The target is a DUF4783 domain-containing protein from Salinivirgaceae, possibly just one domain of it. The site lies on its beta strands and mixes acidic residues (Glu50, Asp56, Glu57), basic ones (Lys107, Arg125) and hydrophobic or aromatic ones (Ile59, Tyr94, Ile96, Ile109).

Target sequence: MLKQIGTVLLLITAFHLHSQTALEMPKKLDLGIKKGDASIVARFFNENLEMAIEGDENIYSARQAEFVLQKFFRAHKPKSFYINHQGGKTNTSYIIGTLSTENGSFKMILLLKKSDISVKIHQLRIENE

Starting antibody Fv: VH: QVQLVQSGAEVKKPGSSVKVSCKASGYFFEYYYNHWVRQAPGQGLEWMGWILPYNGRTQYNEKFKGRVTITADKSTSTAYMELSSLRSEDTAVYYCARGFIIEGYWGQGTTVTVSS VL: DIQMTQSPSSLSASVGDRVTITCKASQNIGNRLAWYQQKPGKAPKSLISSANILQSGVPSRFSGSGSGTDFTLTISSLQPEDFATYFCQQYRNKVRTFGQGTKVEIK

A model of the two together, with the target as the first chain:
Amino acid sequence: MLKQIGTVLLLITAFHLHSQTALEMPKKLDLGIKKGDASIVARFFNENLEMAIEGDENIYSARQAEFVLQKFFRAHKPKSFYINHQGGKTNTSYIIGTLSTENGSFKMILLLKKSDISVKIHQLRIENE
Amino acid sequence: QVQLVQSGAEVKKPGSSVKVSCKASGYFFEYYYNHWVRQAPGQGLEWMGWILPYNGRTQYNEKFKGRVTITADKSTSTAYMELSSLRSEDTAVYYCARGFIIEGYWGQGTTVTVSS
Amino acid sequence: DIQMTQSPSSLSASVGDRVTITCKASQNIGNRLAWYQQKPGKAPKSLISSANILQSGVPSRFSGSGSGTDFTLTISSLQPEDFATYFCQQYRNKVRTFGQGTKVEIK
């Protein structure tokens, strides 16, 4: 009887500690960015998201956003992606990185949110230096 | 939760200036546009301008012709709107609001009354 | 500058009515139009972005349509809480312009 109560308390405590860690960038999302694969990145798009690429900014559906990102990656084939700064809380994070491409470097900003069991991109910005 | 809390009501004389603050919490302040919108008694909404805090870029409504200055302090997550050379027609409720498209997160409003 | 003109300026309607409000831009703004609801003494509330994208938590009786210069907000079956003033707003460029508002009153 007492052992079961102690086990439940430890699980609750461990759950609270895990819930305090910052939301991390998914490995598949990082890979999609590094490979310039808009379809992989788009799997992480929220149903609607704010996207700003080179000053062209709007709220897009996930499908529209994929097309816009694909066009960008075709024009600027990625070579590497380096995370300069990351912050946030349990269910939200922002990521600031440098996307090096064959014909220029770009600042890339992602705002991520966790809803239920999935991590989604709610804002994506790509800016020329 | 997302909150925008504005400074309190102000009574000003013509020719003076007012500076209204908007303290943000519950979101990444520097990565969202901060807009200022005013509403005179019985009138519609009038957009004044925006700032994007992470790069300090601003845009203003030309109607105010340099009388409005919008700033942001990233360390306190606070935006400011200063309106100079006040006139009686500047009597209004002043709102701050979040987002590229002005979203459903607005401050509570700050009443500014300009009277002699 | 882009001017935004709403019609009508006011209307009277009963609970259950279909209400239609129009907004006309002085030049082509694509789909870069938002709709807001405001009740007396309250800050505005966002309803629709990109002409037809319903914001989170907004009832499905609200819908938006149009592109270019002519836009419509529709309330399919008016509810008591829908009596308010409605504004359109363009965001085609870096400037924002509100329409003058449409007051929806109880009949």

Numbering is sequential along each chain. Antibody residues are marked VH or VL, and unmarked residues belong to the target. All structures here are predicted, and every effect comes from comparing modelled interfaces rather than from measurement.

## Design 1: VH Tyr32Glu and VH Phe100Val

In the starting Fv, our current lead, VH Tyr32 rests against Leu111, while VH Phe100 in CDR-H3 lies on Glu50, Glu57 and Asn58. Changing both is predicted to impair binding.

VH Glu32 gives up Leu111 and sits near the like-charged Glu50, and VH Val100 no longer reaches Asn58. Lost aromatic surface may be the cost, though neither change is tested alone.

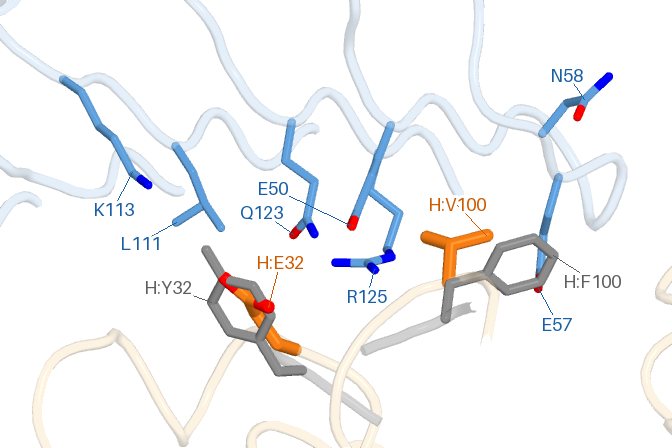
VH Phe100Val and VH Tyr32Glu near Glu50, Glu57 and Leu111, with old side chains gray, new ones orange and target residues blue. Throughout, dashed lines are the polar contacts of just the one model drawn; only those that persist from model to model count as bonds in the text.

## Design 2: VL Arg32Glu and VL Ile53Val

VL Arg32 forms a salt bridge with Asp56 and leans on Asn58, and VL Ile53 touches Asn48. This pair ranks far worse.

The complex cannot be placed reliably, so there are no new contacts to read. Reversing the charge facing Asp56 seems a likelier cause than trimming an isoleucine.

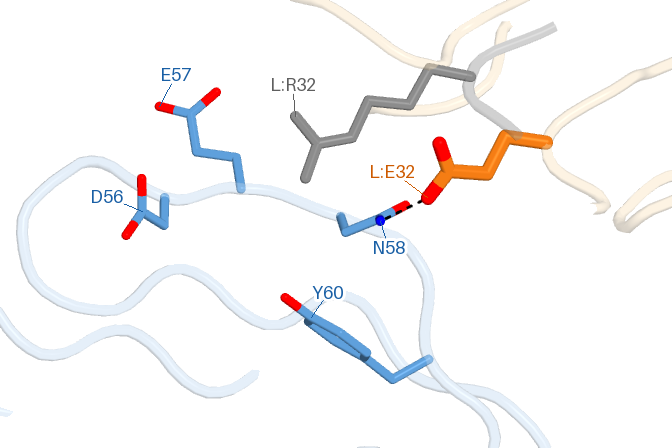
VL Arg32Glu with Asp56, Glu57, Asn58 and Tyr60.

## Design 3: VH Phe28Glu and VL Tyr91Lys

VH Phe28 in CDR-H1 covers Gly88, Thr92, Ser93 and Tyr94, whereas VL Tyr91 only grazes Asn58. The design underperforms in silico.

Neither new side chain holds a stable contact, and the antibody shifts, gaining a salt bridge from VH Arg57 to Glu127 but loosening at VH Tyr31 and VH Tyr33. A ring probably suits the shallow surface around Gly88 better than a carboxylate, which prefers water.

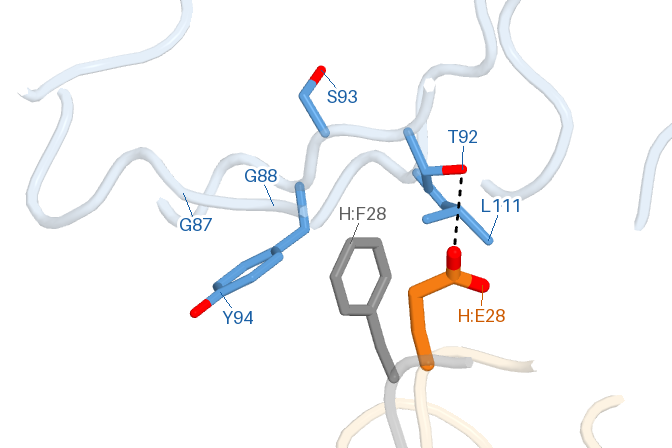
VH Phe28Glu beside Gly88, Thr92, Ser93 and Tyr94.

## Design 4: VH Tyr33Arg and VH Gly104Tyr

VH Tyr33 lies against Glu57 and hydrogen-bonds to it, while VH Gly104 has no lasting contact. Predicted affinity increases, and this becomes the current lead.

VH Arg33 now forms a salt bridge with Glu57, and VH Tyr104 both contacts and hydrogen-bonds to Glu50. Nearby, VH Phe100 picks up Arg125, while VH Tyr31 loses Ile109, Leu111 and Gln123. Each change gives a target carboxylate a suitable partner, so either or both could explain the gain.

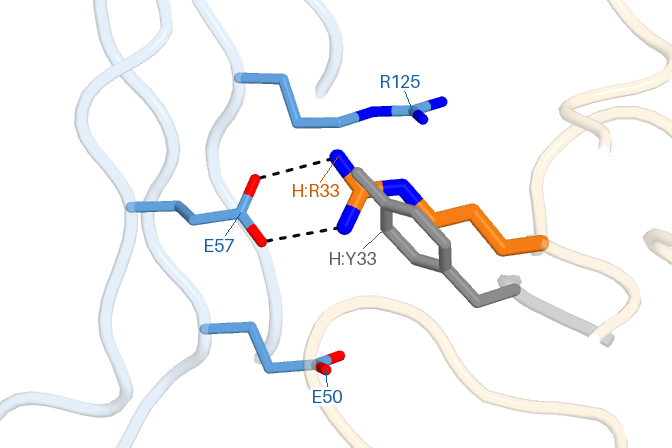
VH Tyr33Arg with Glu50, Glu57 and Arg125.

## Design 5: VH Tyr31Phe and VH Tyr32Asp

In the current lead, VH Tyr31 sits on Tyr94 and Ile96, with a backbone hydrogen bond to Tyr94, and VH Tyr32 touches Leu111. The new version outperforms it in silico and takes over as the current lead.

VH Phe31 keeps both packing partners, and its backbone bonds to Arg125 instead. VH Asp32 ends up near Glu50, an apparently unfavorable pairing, so the contacts do not readily explain the gain. They do caution against blaming design 1 on its added acid alone.

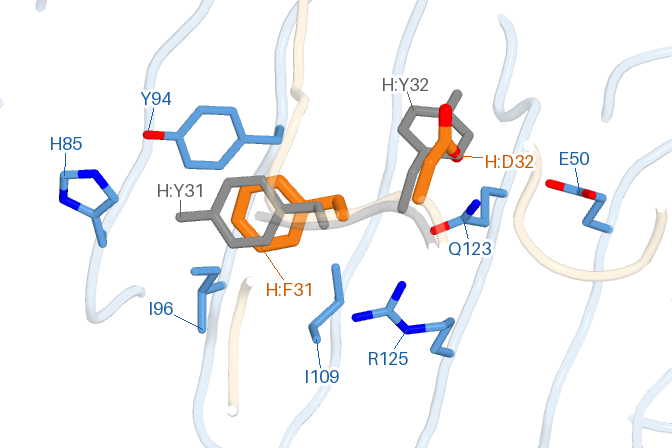
VH Tyr31Phe and VH Tyr32Asp among Glu50, Tyr94, Ile96 and Arg125.

## Design 6: VH Phe31Tyr and VL Arg96Tyr

VH Phe31 contacts Tyr94, Ile96 and Arg125, and VL Arg96 makes a salt bridge with Glu57. With tyrosine at both positions, predicted affinity is essentially unchanged, and the current lead stays.

VH Tyr31 reproduces the phenylalanine's contacts, but VL Tyr96 only brushes Glu57. New hydrogen bonds, from VH Asp32 to Gln123 and from VL Lys94 to the Gly55 backbone, may compensate. The lost bridge could also be dispensable with VH Arg33 present.

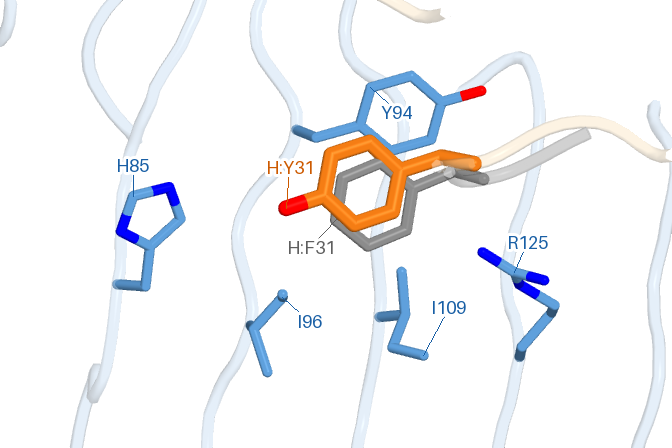
VH Phe31Tyr beside Tyr94, Ile96 and Arg125.

## Design 7: VH Phe100Asn and VL Asn31His

VH Phe100 now nestles against Ala52, Gln123 and Arg125, and VL Asn31 hydrogen-bonds to Asn58. Predicted affinity decreases sharply.

VH Asn100 touches Glu50 and Gln123 and hydrogen-bonds to Arg125, but leaves Ala52. VL His31 hardly reaches Asn58, and VH Arg33 finds itself near the like-charged Arg125. A small amide probably cannot replace a broad ring here, although the lost VL hydrogen bond may contribute.

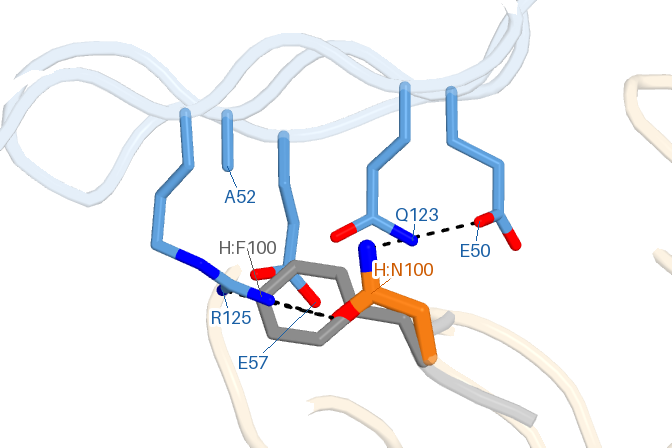
VH Phe100Asn with Glu50, Ala52, Gln123 and Arg125.

## Design 8: VH Arg33Phe and VH Phe100Gln

These changes replace the VH Arg33 salt bridge to Glu57 and the ring that contacts Ala52, Gln123 and Arg125. The result ranks far worse than the current lead.

VH Phe33 lies on Arg125 instead of engaging Glu57. VH Gln100 hydrogen-bonds to Arg125 and, through a backbone interaction, to Glu50, while VH Tyr104 loses its bond to Glu50. The new hydrogen bonds apparently do not repay the lost ion pair and packing.

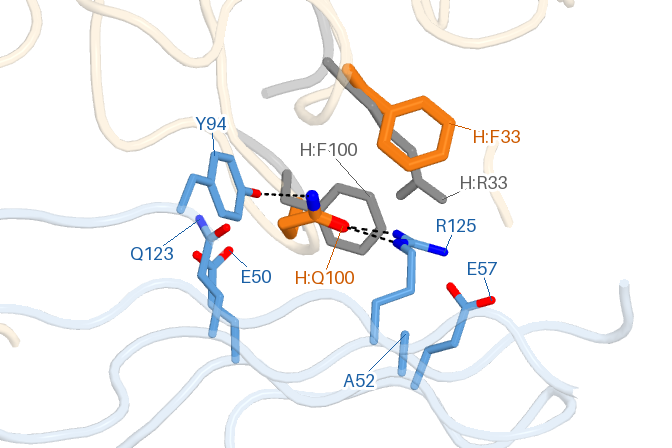
VH Phe100Gln and VH Arg33Phe near Glu50, Ala52, Glu57 and Arg125.

## Design 9: VH Phe31Tyr and VH Tyr54Asp

VH Phe31 rests on Tyr94 and Ile96, and VH Tyr54 in CDR-H2 covers Ile96 and Ile109 while hydrogen-bonding to Lys107. This design ranks about level with the current lead, which is kept.

VH Tyr31 retains the packing but not the backbone bond to Arg125. VH Asp54 trades its hydrophobic contacts for a salt bridge with Lys107, plausibly an even exchange, and VH Asp32 again bonds to Gln123.

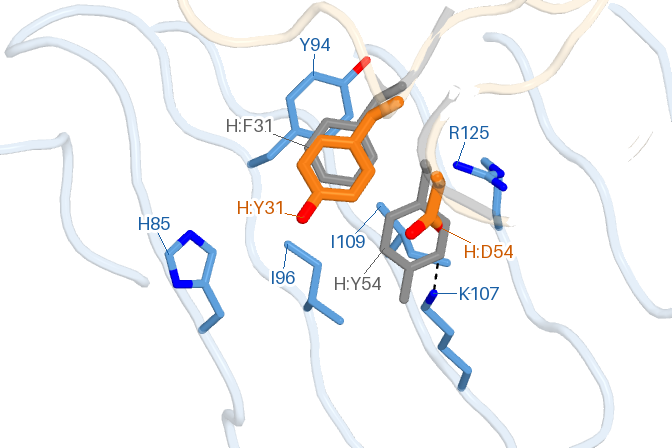
VH Phe31Tyr and VH Tyr54Asp with Tyr94, Ile96, Lys107 and Ile109.

## Design 10: VH Phe100Leu and VL Ser49Arg

The VH Phe100 ring over Ala52, Gln123 and Arg125 becomes aliphatic, and framework residue VL Ser49, at the fringe of Ile59, becomes long and charged. Together they are predicted to impair binding.

VH Leu100 keeps Gln123 and Arg125 but exchanges Ala52 for Glu50, and VL Arg49 lies against Ile59. The drop is smaller than in the designs with amides at VH position 100, suggesting that hydrophobic bulk partly substitutes for the ring, though the partner changes differ.

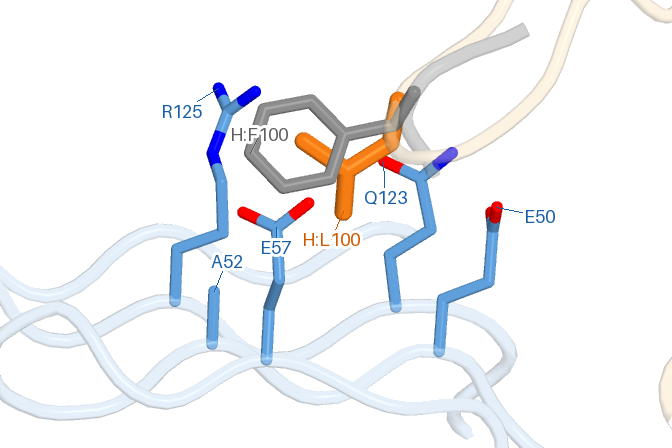
VH Phe100Leu with Glu50, Ala52, Gln123 and Arg125.

## Design 11: VH Phe100Asp and VL Ser50Thr

VL Ser50 hydrogen-bonds to Asn58 and the Ile59 backbone, and VH Phe100 supplies the packing on Ala52, Gln123 and Arg125. This variant underperforms badly in silico.

No dependable binding pose emerges. Aspartate would remove the ring and put negative charge near Glu50 and Glu57, while threonine's extra methyl might crowd the serine's hydrogen bonds. Both explanations are tentative.

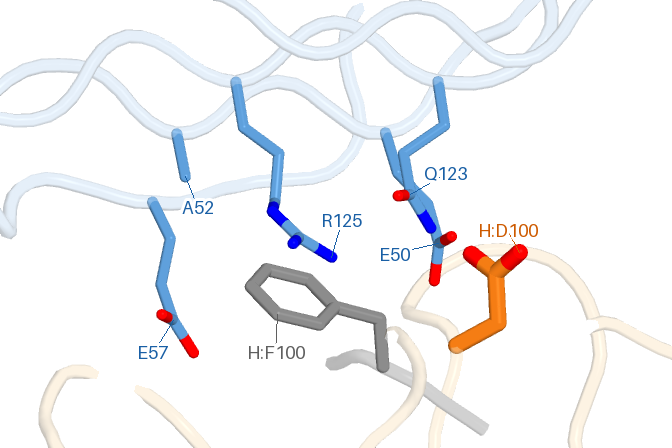
VH Phe100Asp overlaid on the current lead's pose, with Glu50, Ala52, Glu57 and Arg125.

## Design 12: VH Ile101Arg and VL Tyr91Thr

VH Ile101 fits against Glu50, Glu57, Asn58 and Ile59, with a backbone hydrogen bond to Glu50. VL Tyr91 only skims Asn58 and Ile59. There is a large decrease in predicted affinity.

VH Arg101 gains a salt bridge with Glu50 and a bond to the His122 backbone, but leaves Glu57 and Asn58, and VL Thr91 has no persistent contact. VH Phe100 also comes away from Ala52, Gln123 and Arg125. The long arginine may disturb the seating of CDR-H3, costing more than its ion pair returns.

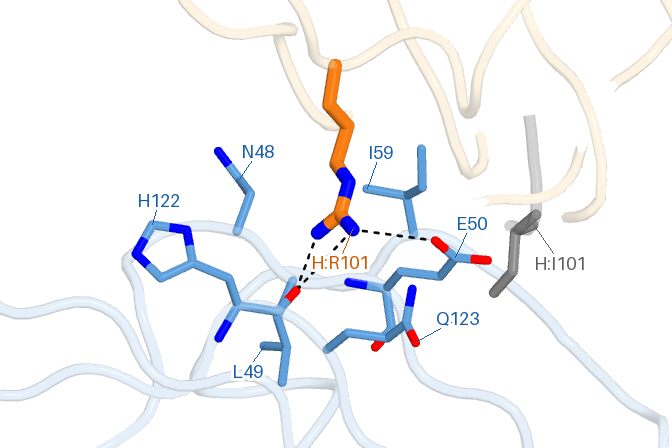
VH Ile101Arg near Glu50, Ile59 and His122, with the earlier antibody overlaid on the new pose.

## Design 13: VH Phe31Leu and VH Ile102Arg

VH Phe31 lies on Tyr94 and Ile96, and VH Ile102 touches Ile59. No clear effect on binding is predicted, so the current lead stands.

VH Leu31 loses Ile96 but keeps Tyr94 and the backbone bond to Arg125. VH Arg102 still contacts Ile59, presumably through its aliphatic stem. Both positions seem fairly tolerant.

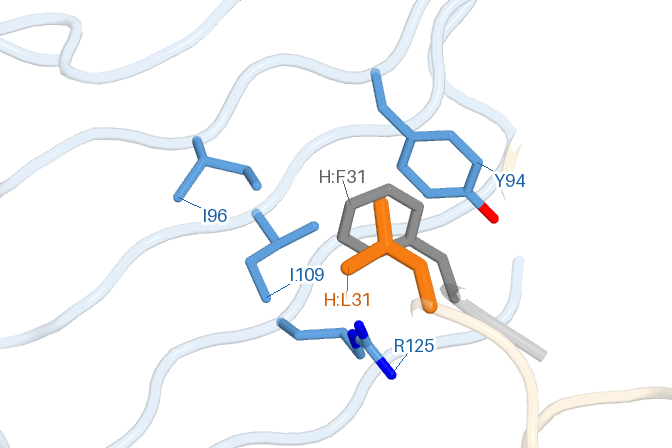
VH Phe31Leu beside Tyr94, Ile96 and Arg125.

## Design 14: VH Tyr104Trp and VL Ile53Arg

VH Tyr104 rests on Glu50 and hydrogen-bonds to it, while VL Ile53 contacts Asn48. The combination ranks worse.

VL Arg53 keeps that contact and adds hydrogen bonds to Asn48 and Gln64, but VH Trp104 no longer engages the target consistently. Losing the tyrosine's hold on Glu50 is the likelier cost, since exposed hydrogen bonds like the arginine's often add little.

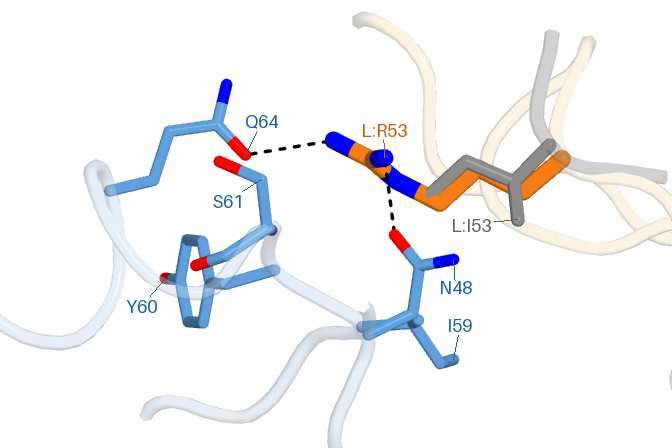
VL Ile53Arg with Asn48, Ile59 and Gln64.

## What the predictions favor

Design 5 is the best overall. It carries VH Tyr31Phe, VH Tyr32Asp, VH Tyr33Arg and VH Gly104Tyr, ranks far better than the starting Fv, and has a confidently predicted interface.

Its sequence: VH: QVQLVQSGAEVKKPGSSVKVSCKASGYFFEFDRNHWVRQAPGQGLEWMGWILPYNGRTQYNEKFKGRVTITADKSTSTAYMELSSLRSEDTAVYYCARGFIIEYYWGQGTTVTVSS VL: DIQMTQSPSSLSASVGDRVTITCKASQNIGNRLAWYQQKPGKAPKSLISSANILQSGVPSRFSGSGSGTDFTLTISSLQPEDFATYFCQQYRNKVRTFGQGTKVEIK

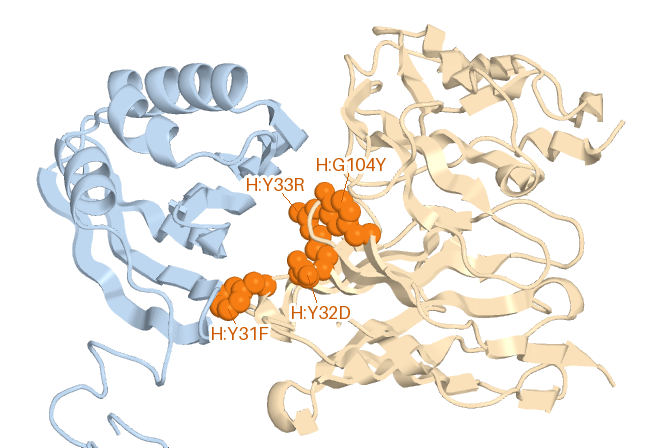
The final complex, with the target pale blue, the antibody pale orange and the changed side chains as orange spheres.

Every design pairs its changes, so preferences at single positions are inferences. The predictions favor meeting the target's acids with positive charges or hydrogen-bond donors: VL Arg32 at Asp56, VH Arg33 at Glu57 and VH Tyr104 at Glu50. They also favor nonpolar packing from VH Phe28 around Gly88 and Tyr94, VH Phe100 on Ala52, Gln123 and Arg125, and VH Ile101 beside Ile59. Small polar residues, VL Asn31 and VL Ser50, appear suited to Asn58 and the Ile59 backbone.

There is more freedom at VH position 31 (phenylalanine, tyrosine or leucine), VH 54 (tyrosine or aspartate), VH 102 (isoleucine or arginine) and VL 96 (arginine or tyrosine). The modelling argues against an acid facing Asp56 or replacing VH Phe28, against smaller and especially polar replacements for VH Phe100, and against buying a new salt bridge or hydrogen bond at the expense of CDR-H3 packing.